Biochemist: The target is Polymerase beta nucleotidyltransferase domain-containing protein.

Target sequence: MAFTEDIKLVILFGSRATEKAGRQSDTDIAVLADHPLTIAEKARIAEEAGRALGTSEDTIDVADIWRAPPLLQQEIAHNGKLLHGDAFDFVRFRVLAWKRYLDTAKFRRARERALAKRYGQ

Starting minibinder sequence: SPEYGVSEDIFNKMKEMAKRVERDPENRDRLIKELAKKMVPVLLKSADAVAAILKEAEMSDENIEDLLEYILDGLDAE

In silico complex, binder last:
Amino acid sequence: MAFTEDIKLVILFGSRATEKAGRQSDTDIAVLADHPLTIAEKARIAEEAGRALGTSEDTIDVADIWRAPPLLQQEIAHNGKLLHGDAFDFVRFRVLAWKRYLDTAKFRRARERALAKRYGQ
Amino acid sequence: SPEYGVSEDIFNKMKEMAKRVERDPENRDRLIKELAKKMVPVLLKSADAVAAILKEAEMSDENIEDLLEYILDGLDAE
Repeated sequence: MAFTEDIKLVILFGSRATEKAGRQSDTDIAVLADHPLTIAEKARIAEEAGRALGTSEDTIDVADIWRAPPLLQQEIAHNGKLLHGDAFDFVRFRVLAWKRYLDTAKFRRARERALAKRYGQ
Repeated sequence: SPEYGVSEDIFNKMKEMAKRVERDPENRDRLIKELAKKMVPVLLKSADAVAAILKEAEMSDENIEDLLEYILDGLDAE
């Protein structure tokens, strides 16, 4: 795959990465750059990914990792397959996504305990 | 574990190291740093494997957070 230097990671995720794709499914591509992606940049990335994967860019959905919420980042990190980028940058991404998920999980567990105490569960 | 694309030997070795962190608080820092170094290649192969190792070892949230920080420190220093 050929991407500009500012594109640090390109990760296949979703149903295509987990081998659960149906007969018709979008190709989910997560991208980490050194900046948030514009619509035009997403279109160019989809075009390049389509060439590299042998599929139409119309079937490629590009998620900007910079803007992804922690739960989505965890899905990308957990189920993702590295298509482009440095392997150690991918490990760093996985670790950072995991830390953010754990922080979010702390708030969820505290809320669940409070609700259980309030409602007798 | 074979289900993660990581050899059973590697999986069990990492799990035993993680269990030692919980059993030996006197050496905790040294053991977490050692584990962090060895965990990088495992994490490259499978995030599921690492998650399963830490869960089966019953590693505390505090120790997991420190482990992840030591991994980041090692990656940032390369």

Structural biologist: Every structure and binding effect we discuss is predicted by computation rather than measured.

Biochemist: What happens with binder edits I64→S, L68→E and D76→N?

Structural biologist: I64 grazes target L102, L68 rests against target V95, W98 and K99, and D76 pairs with target R92. Predicted affinity is far lower, and no reliable pose emerges. Burying a charge at 68 is a plausible cause, though the edits aren't separated.

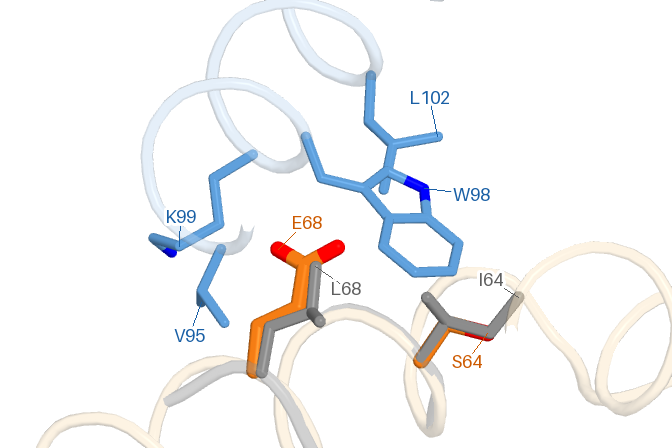
L68→E and I64→S overlaid on the baseline pose near target V95, W98, K99 and L102, with old side chains gray, new ones orange and target residues blue. Throughout, dashed lines are the polar contacts of just the one model drawn; the text goes by what most predictions agree on, which may be fewer bonds.

Biochemist: And L44→V with L72→R?

Structural biologist: L44 contacts target A87, V91 and R94; L72 contacts target R92, V95, L96 and K99. Predicted binding is weaker. The binder sits differently, with R72 reaching target D86 and D89, perhaps because arginine suits the leucine's greasy, positively charged surroundings poorly.

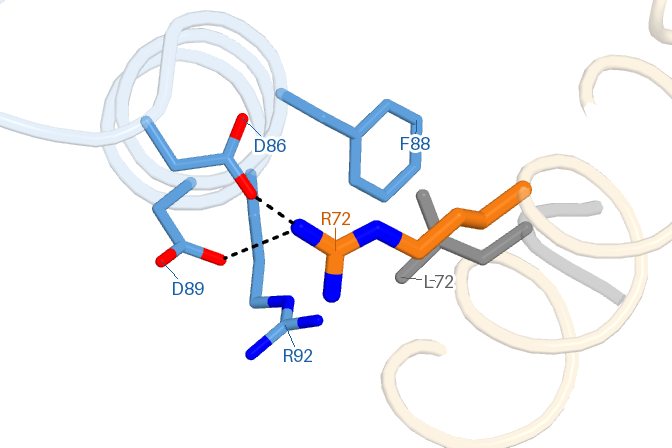
L72→R in the mutant's pose, with target D86, F88, D89 and R92.

Biochemist: What about L44→S and L75→K?

Structural biologist: Both leucines touch target V91, and L75 also meets target F88 and R92. The pair is computed to be strongly unfavorable. Placement is uncertain, but polar side chains probably cover this hydrophobic patch badly.

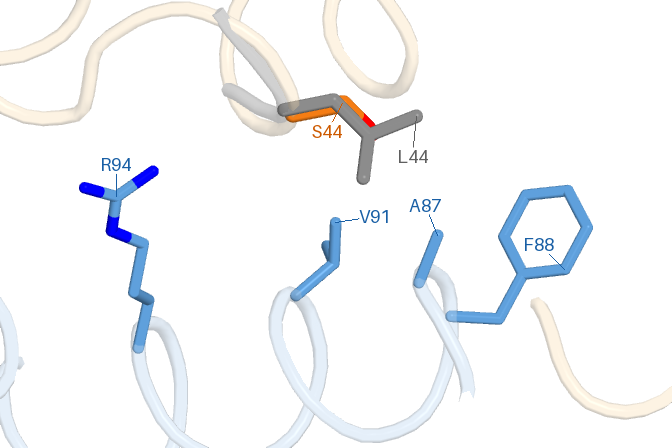
L44→S overlaid on the baseline pose, with target A87, F88, V91 and R94.

Biochemist: How do V40→Y, L68→I and E78→D fare?

Structural biologist: V40 lies against target F88 and V91, L68 against target V95, W98 and K99, and E78 has no stable partner. Predicted binding is much weaker, without a dependable pose. Tyrosine's bulk or isoleucine's branching may disturb the fit.

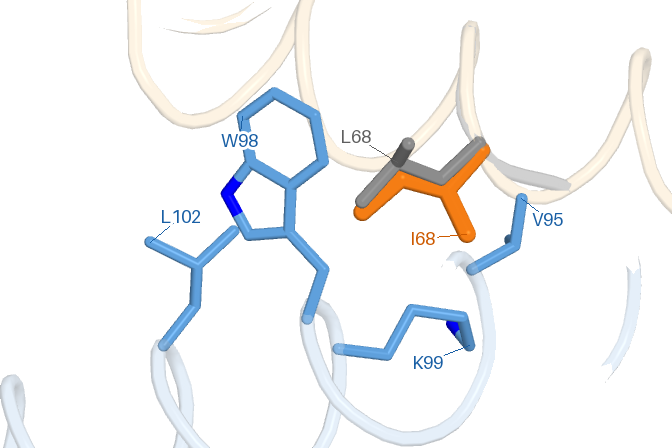
L68→I overlaid on the baseline pose, with target V95, W98, K99 and L102.

Biochemist: What do E62→D and E78→Q do?

Structural biologist: Neither glutamate steadily touches the target. Predicted affinity is far higher, and this mutant becomes the baseline. The new residues lack steady partners too, so contacts don't explain the gain.

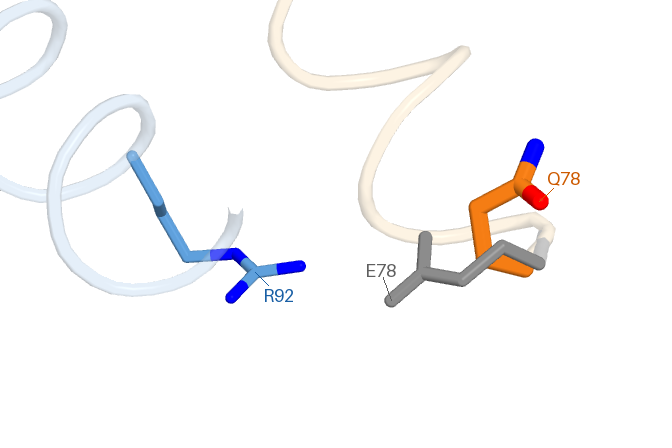
E78→Q, with target R92.

Biochemist: From there, V40→M and L75→S?

Structural biologist: Both original residues lean on target F88 and V91. The mutant is computed to be very unfavorable and can't be placed confidently. Serine presumably leaves bare much of the surface that leucine covers, though methionine may contribute.

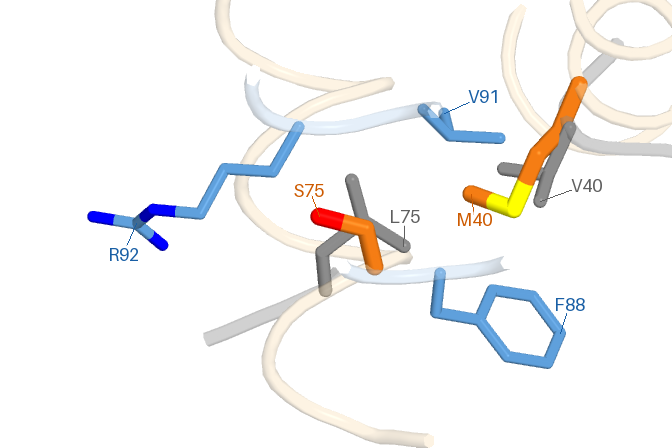
L75→S and V40→M, with target F88, V91 and R92.

Biochemist: And A47→S with D61→E?

Structural biologist: A47, in a binder loop, touches target H78 and R94, while D61 forms a salt bridge with target R109. Predicted affinity is essentially unchanged, so the baseline stays. S47 hydrogen-bonds to R94, and E61 keeps the bridge while touching target K106. These mild swaps seem to preserve the existing roles.

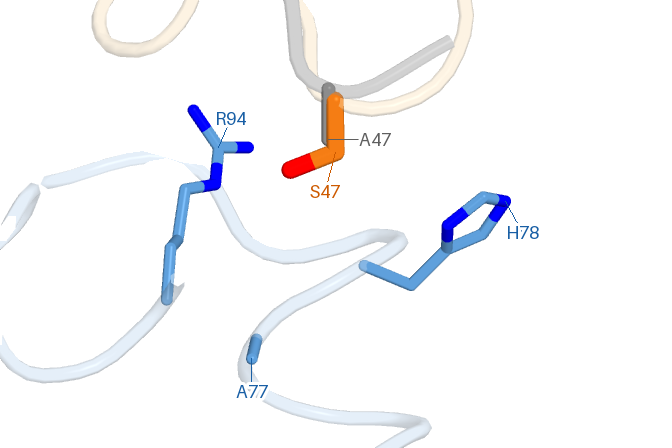
A47→S, with target A77, H78 and R94.

Biochemist: What about A47→E and L75→Y?

Structural biologist: A47 starts beside target H78 and R94, and L75 beside target F88, V91 and R92. Predicted binding is far weaker. In a different pose, E47 pairs with target K99 and Y75 meets target W98 and L102, suggesting that the original site accommodates at least one of them poorly.

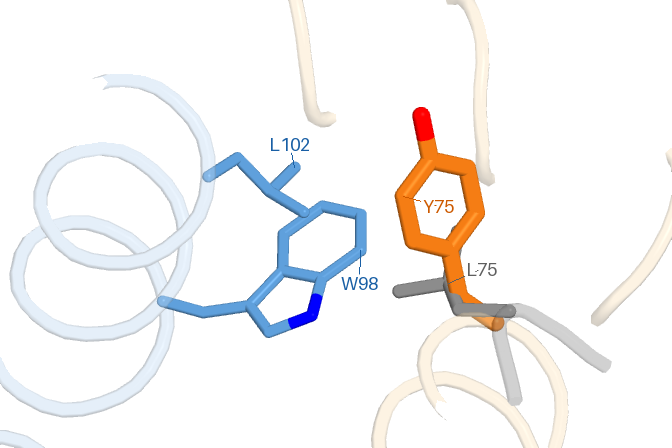
L75→Y in the mutant's pose, with target W98 and L102.

Biochemist: Suppose L75→Y comes with D61→H instead?

Structural biologist: That replaces the same leucine and the acid paired with target R109. Predicted affinity is again much lower. The binder shifts, with H61 on target L102 and Y75 on target F88. Both the lost salt bridge and the larger ring could matter.

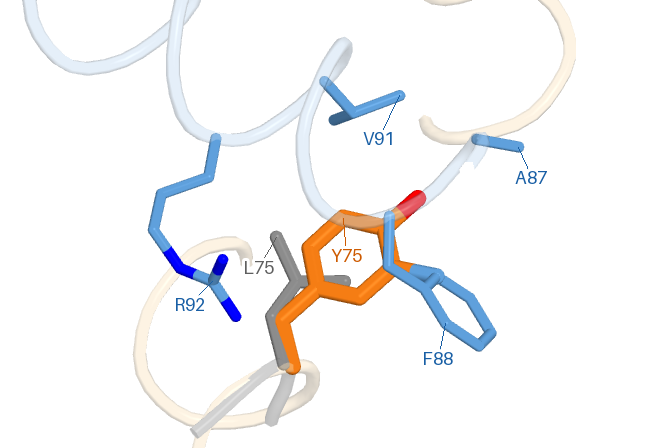
L75→Y, with target A87, F88, V91 and R92.

Biochemist: How about A47→L and L72→G?

Structural biologist: A47 adjoins target H78 and R94, while L72 covers the patch around target V95 and L96. This combination is computed to be highly unfavorable. L47 reaches target R94 and W98, but G72 holds no contact. Glycine removes the side chain and may also loosen the binder's fourth helix.

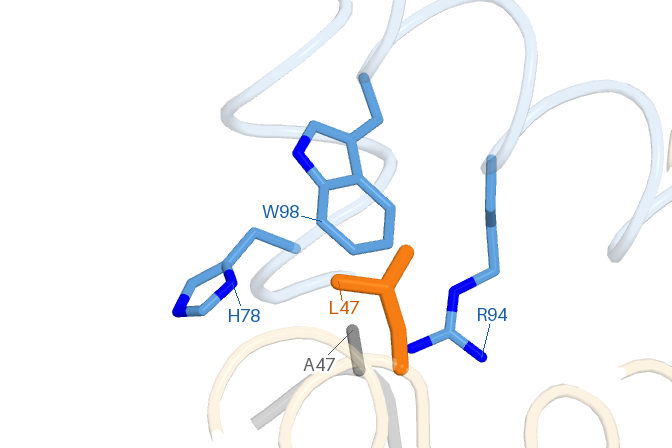
A47→L, with target H78, R94 and W98.

Biochemist: And S46→Q with D76→Y?

Structural biologist: S46 just brushes target R94, and D76 pairs with target R92. Predicted binding is much weaker. Q46 has no steady partner, and Y76 rests on R92 without balancing its charge, so losing that salt bridge is a likely cost.

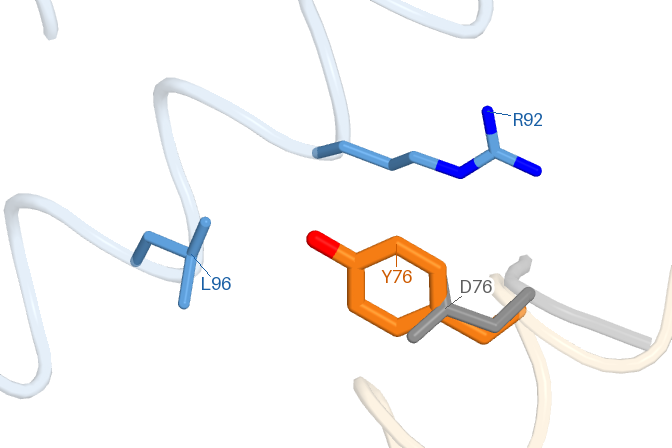
D76→Y, with target R92 and L96.

Biochemist: What comes of L43→N and A47→Q?

Structural biologist: L43 touches target V91 and hydrogen-bonds through its backbone to target R94, which A47 also touches. Predicted affinity is lower. Q47 lies against target R94 and W98, but N43 only skims target V91 and V95, and binder L44 leaves V91 too. Poorer coverage of that valine may be responsible.

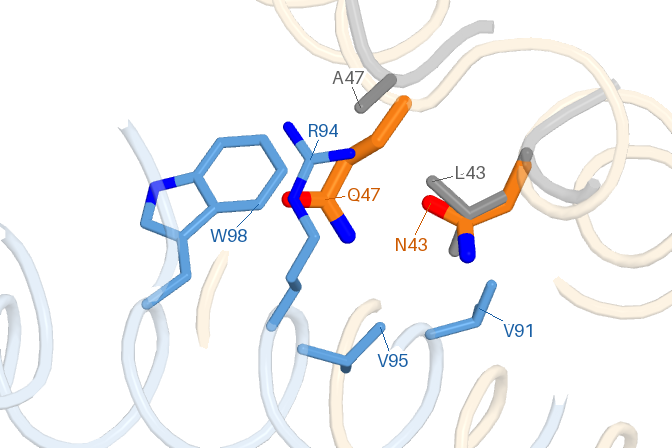
A47→Q and L43→N in the mutant's pose, with target V91, R94, V95 and W98.

Biochemist: What about L44→P, D48→N and A51→R?

Structural biologist: L44 sits on target A87 and V91, D48 hydrogen-bonds to target H78, and A51 meets target W98. The set is computed to be unfavorable. P44 contacts target F88 and V91, and R51 stays on W98, but N48 loses the hydrogen bond. Proline might also strain the binder's second helix.

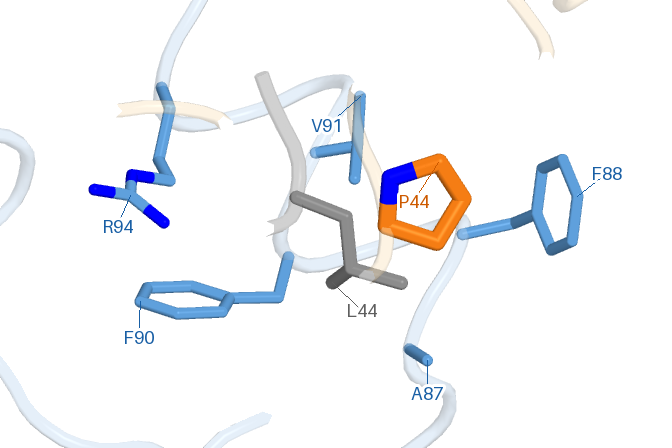
L44→P, with target A87, F88, F90, V91 and R94.

Biochemist: And A47→I with L72→S?

Structural biologist: The alanine borders target H78 and R94, and the leucine's partners include target V95 and L96. Predicted binding is far weaker. I47 adds contact with target W98, yet S72 scarcely reaches V95 and L96. As with glycine, lost hydrophobic packing at 72 is the likely problem.

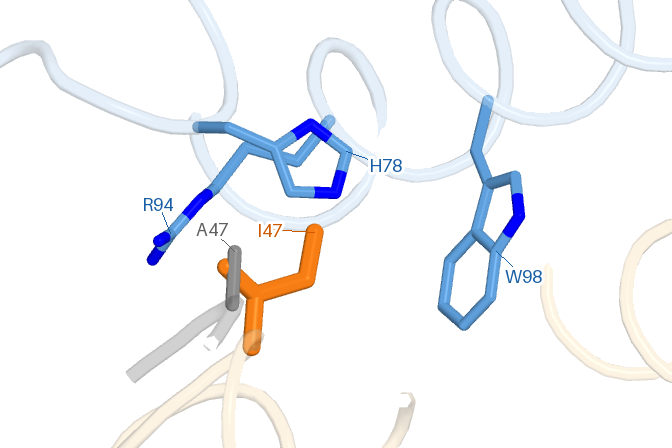
A47→I, with target H78, R94 and W98.

Biochemist: How do Y4→M, E65→N and L75→F turn out?

Structural biologist: Y4 has no lasting target contact, E65 pairs with target K106 near target D103, and L75 meets target F88, V91 and R92. Predicted affinity is much lower, with no trustworthy pose. Alongside the tyrosine mutants, this hints that rings fit poorly at 75, though none isolates that edit.

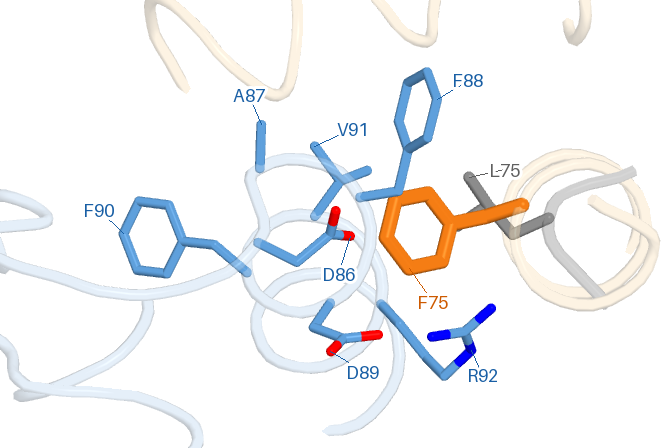
L75→F overlaid on the baseline pose, with target residues including F88, V91 and R92.

Biochemist: What about A47→E with E69→Y?

Structural biologist: A47 contacts target H78 and R94, while E69 only grazes target K99 in this baseline. The pair is computed to be strongly unfavorable, and the pose is unresolved, so contacts offer no explanation. Both mutants carrying E47 fare badly, but each has another edit.

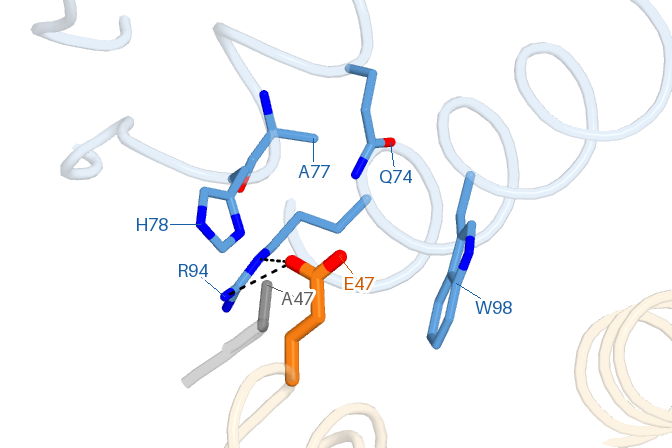
A47→E, with target Q74, A77, H78, R94 and W98.

Biochemist: And I64→T with E65→S?

Structural biologist: I64 hardly reaches target L102. E65 pairs with target K106 but lies close to the like charge of target D103. Predicted binding is stronger, making this the baseline. T64 settles against target W98 and L102, while S65 touches L102 and hydrogen-bonds to target K99 and D103. Trading repulsion for hydrogen bonds plausibly helps, although either edit could supply the gain.

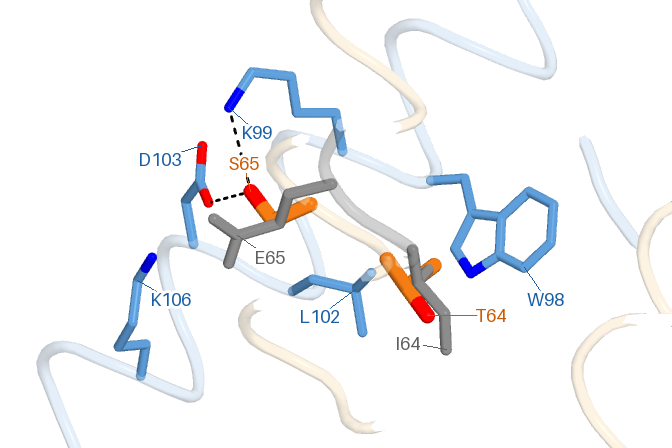
E65→S and I64→T, with target W98, K99, L102, D103 and K106.

Biochemist: What do K13→R, L43→V and A47→K do?

Structural biologist: K13 has no steady target partner, L43 now touches target V91 and V95, and A47 only brushes target R94. Predicted affinity is higher, and all three edits are kept. R13 stays unengaged and V43 retains V91. K47 lies along R94, bonds to it through the backbone, and hydrogen-bonds to the backbone of target H78. Lysine's reach may anchor the loop, but its effect isn't isolated.

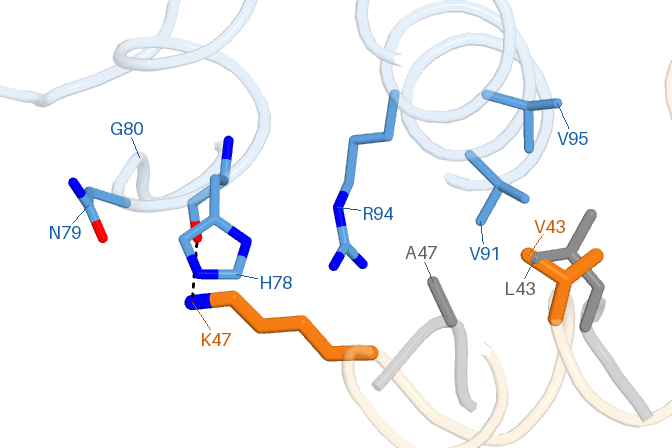
A47→K and L43→V, with target H78, N79, G80, V91, R94 and V95.

Biochemist: Which design is best overall?

Structural biologist: That last mutant, whose predicted binding is far stronger than the starting design's. It carries K13→R, L43→V, A47→K, E62→D, I64→T, E65→S and E78→Q.

Its sequence: SPEYGVSEDIFNRMKEMAKRVERDPENRDRLIKELAKKMVPVVLKSKDAVAAILKEAEMSDDNTSDLLEYILDGLDAQ

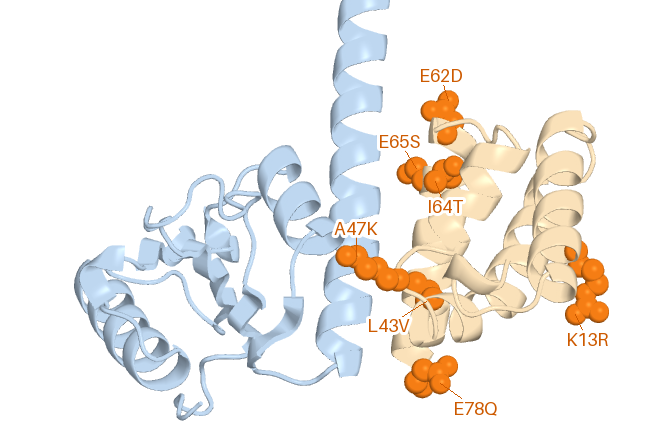
The final complex, with the target pale blue, the binder pale orange and side chains that differ from the start as orange spheres.

Biochemist: So what does this target want from a binder?

Structural biologist: The predictions favor a hydrophobic face with matched polar edges. Binder V43, L44 and L75 cover target F88 and V91. Binder L68, I71 and L72 cover the patch around target V95, and binder V50, A51, L54 and T64 gather around target W98.

At the edges, they favor acids at binder 61 and 76, facing target R109 and R92, a small neutral hydrogen-bonding residue at 65 beside target D103, and lysine at 47 reaching the backbone of target H78. Binder D62 and Q78 accompany the largest gain, though their respective contacts with target R109 and F88 appear only later.

They argue against removing the acid at binder 76 or replacing the leucines at 44, 68, 72 and 75, whether with charged residues, very small ones or, at 75, aromatic rings. Every mutant altering one of those leucines has lower predicted affinity, but since edits always come in groups, each position's preference remains an inference.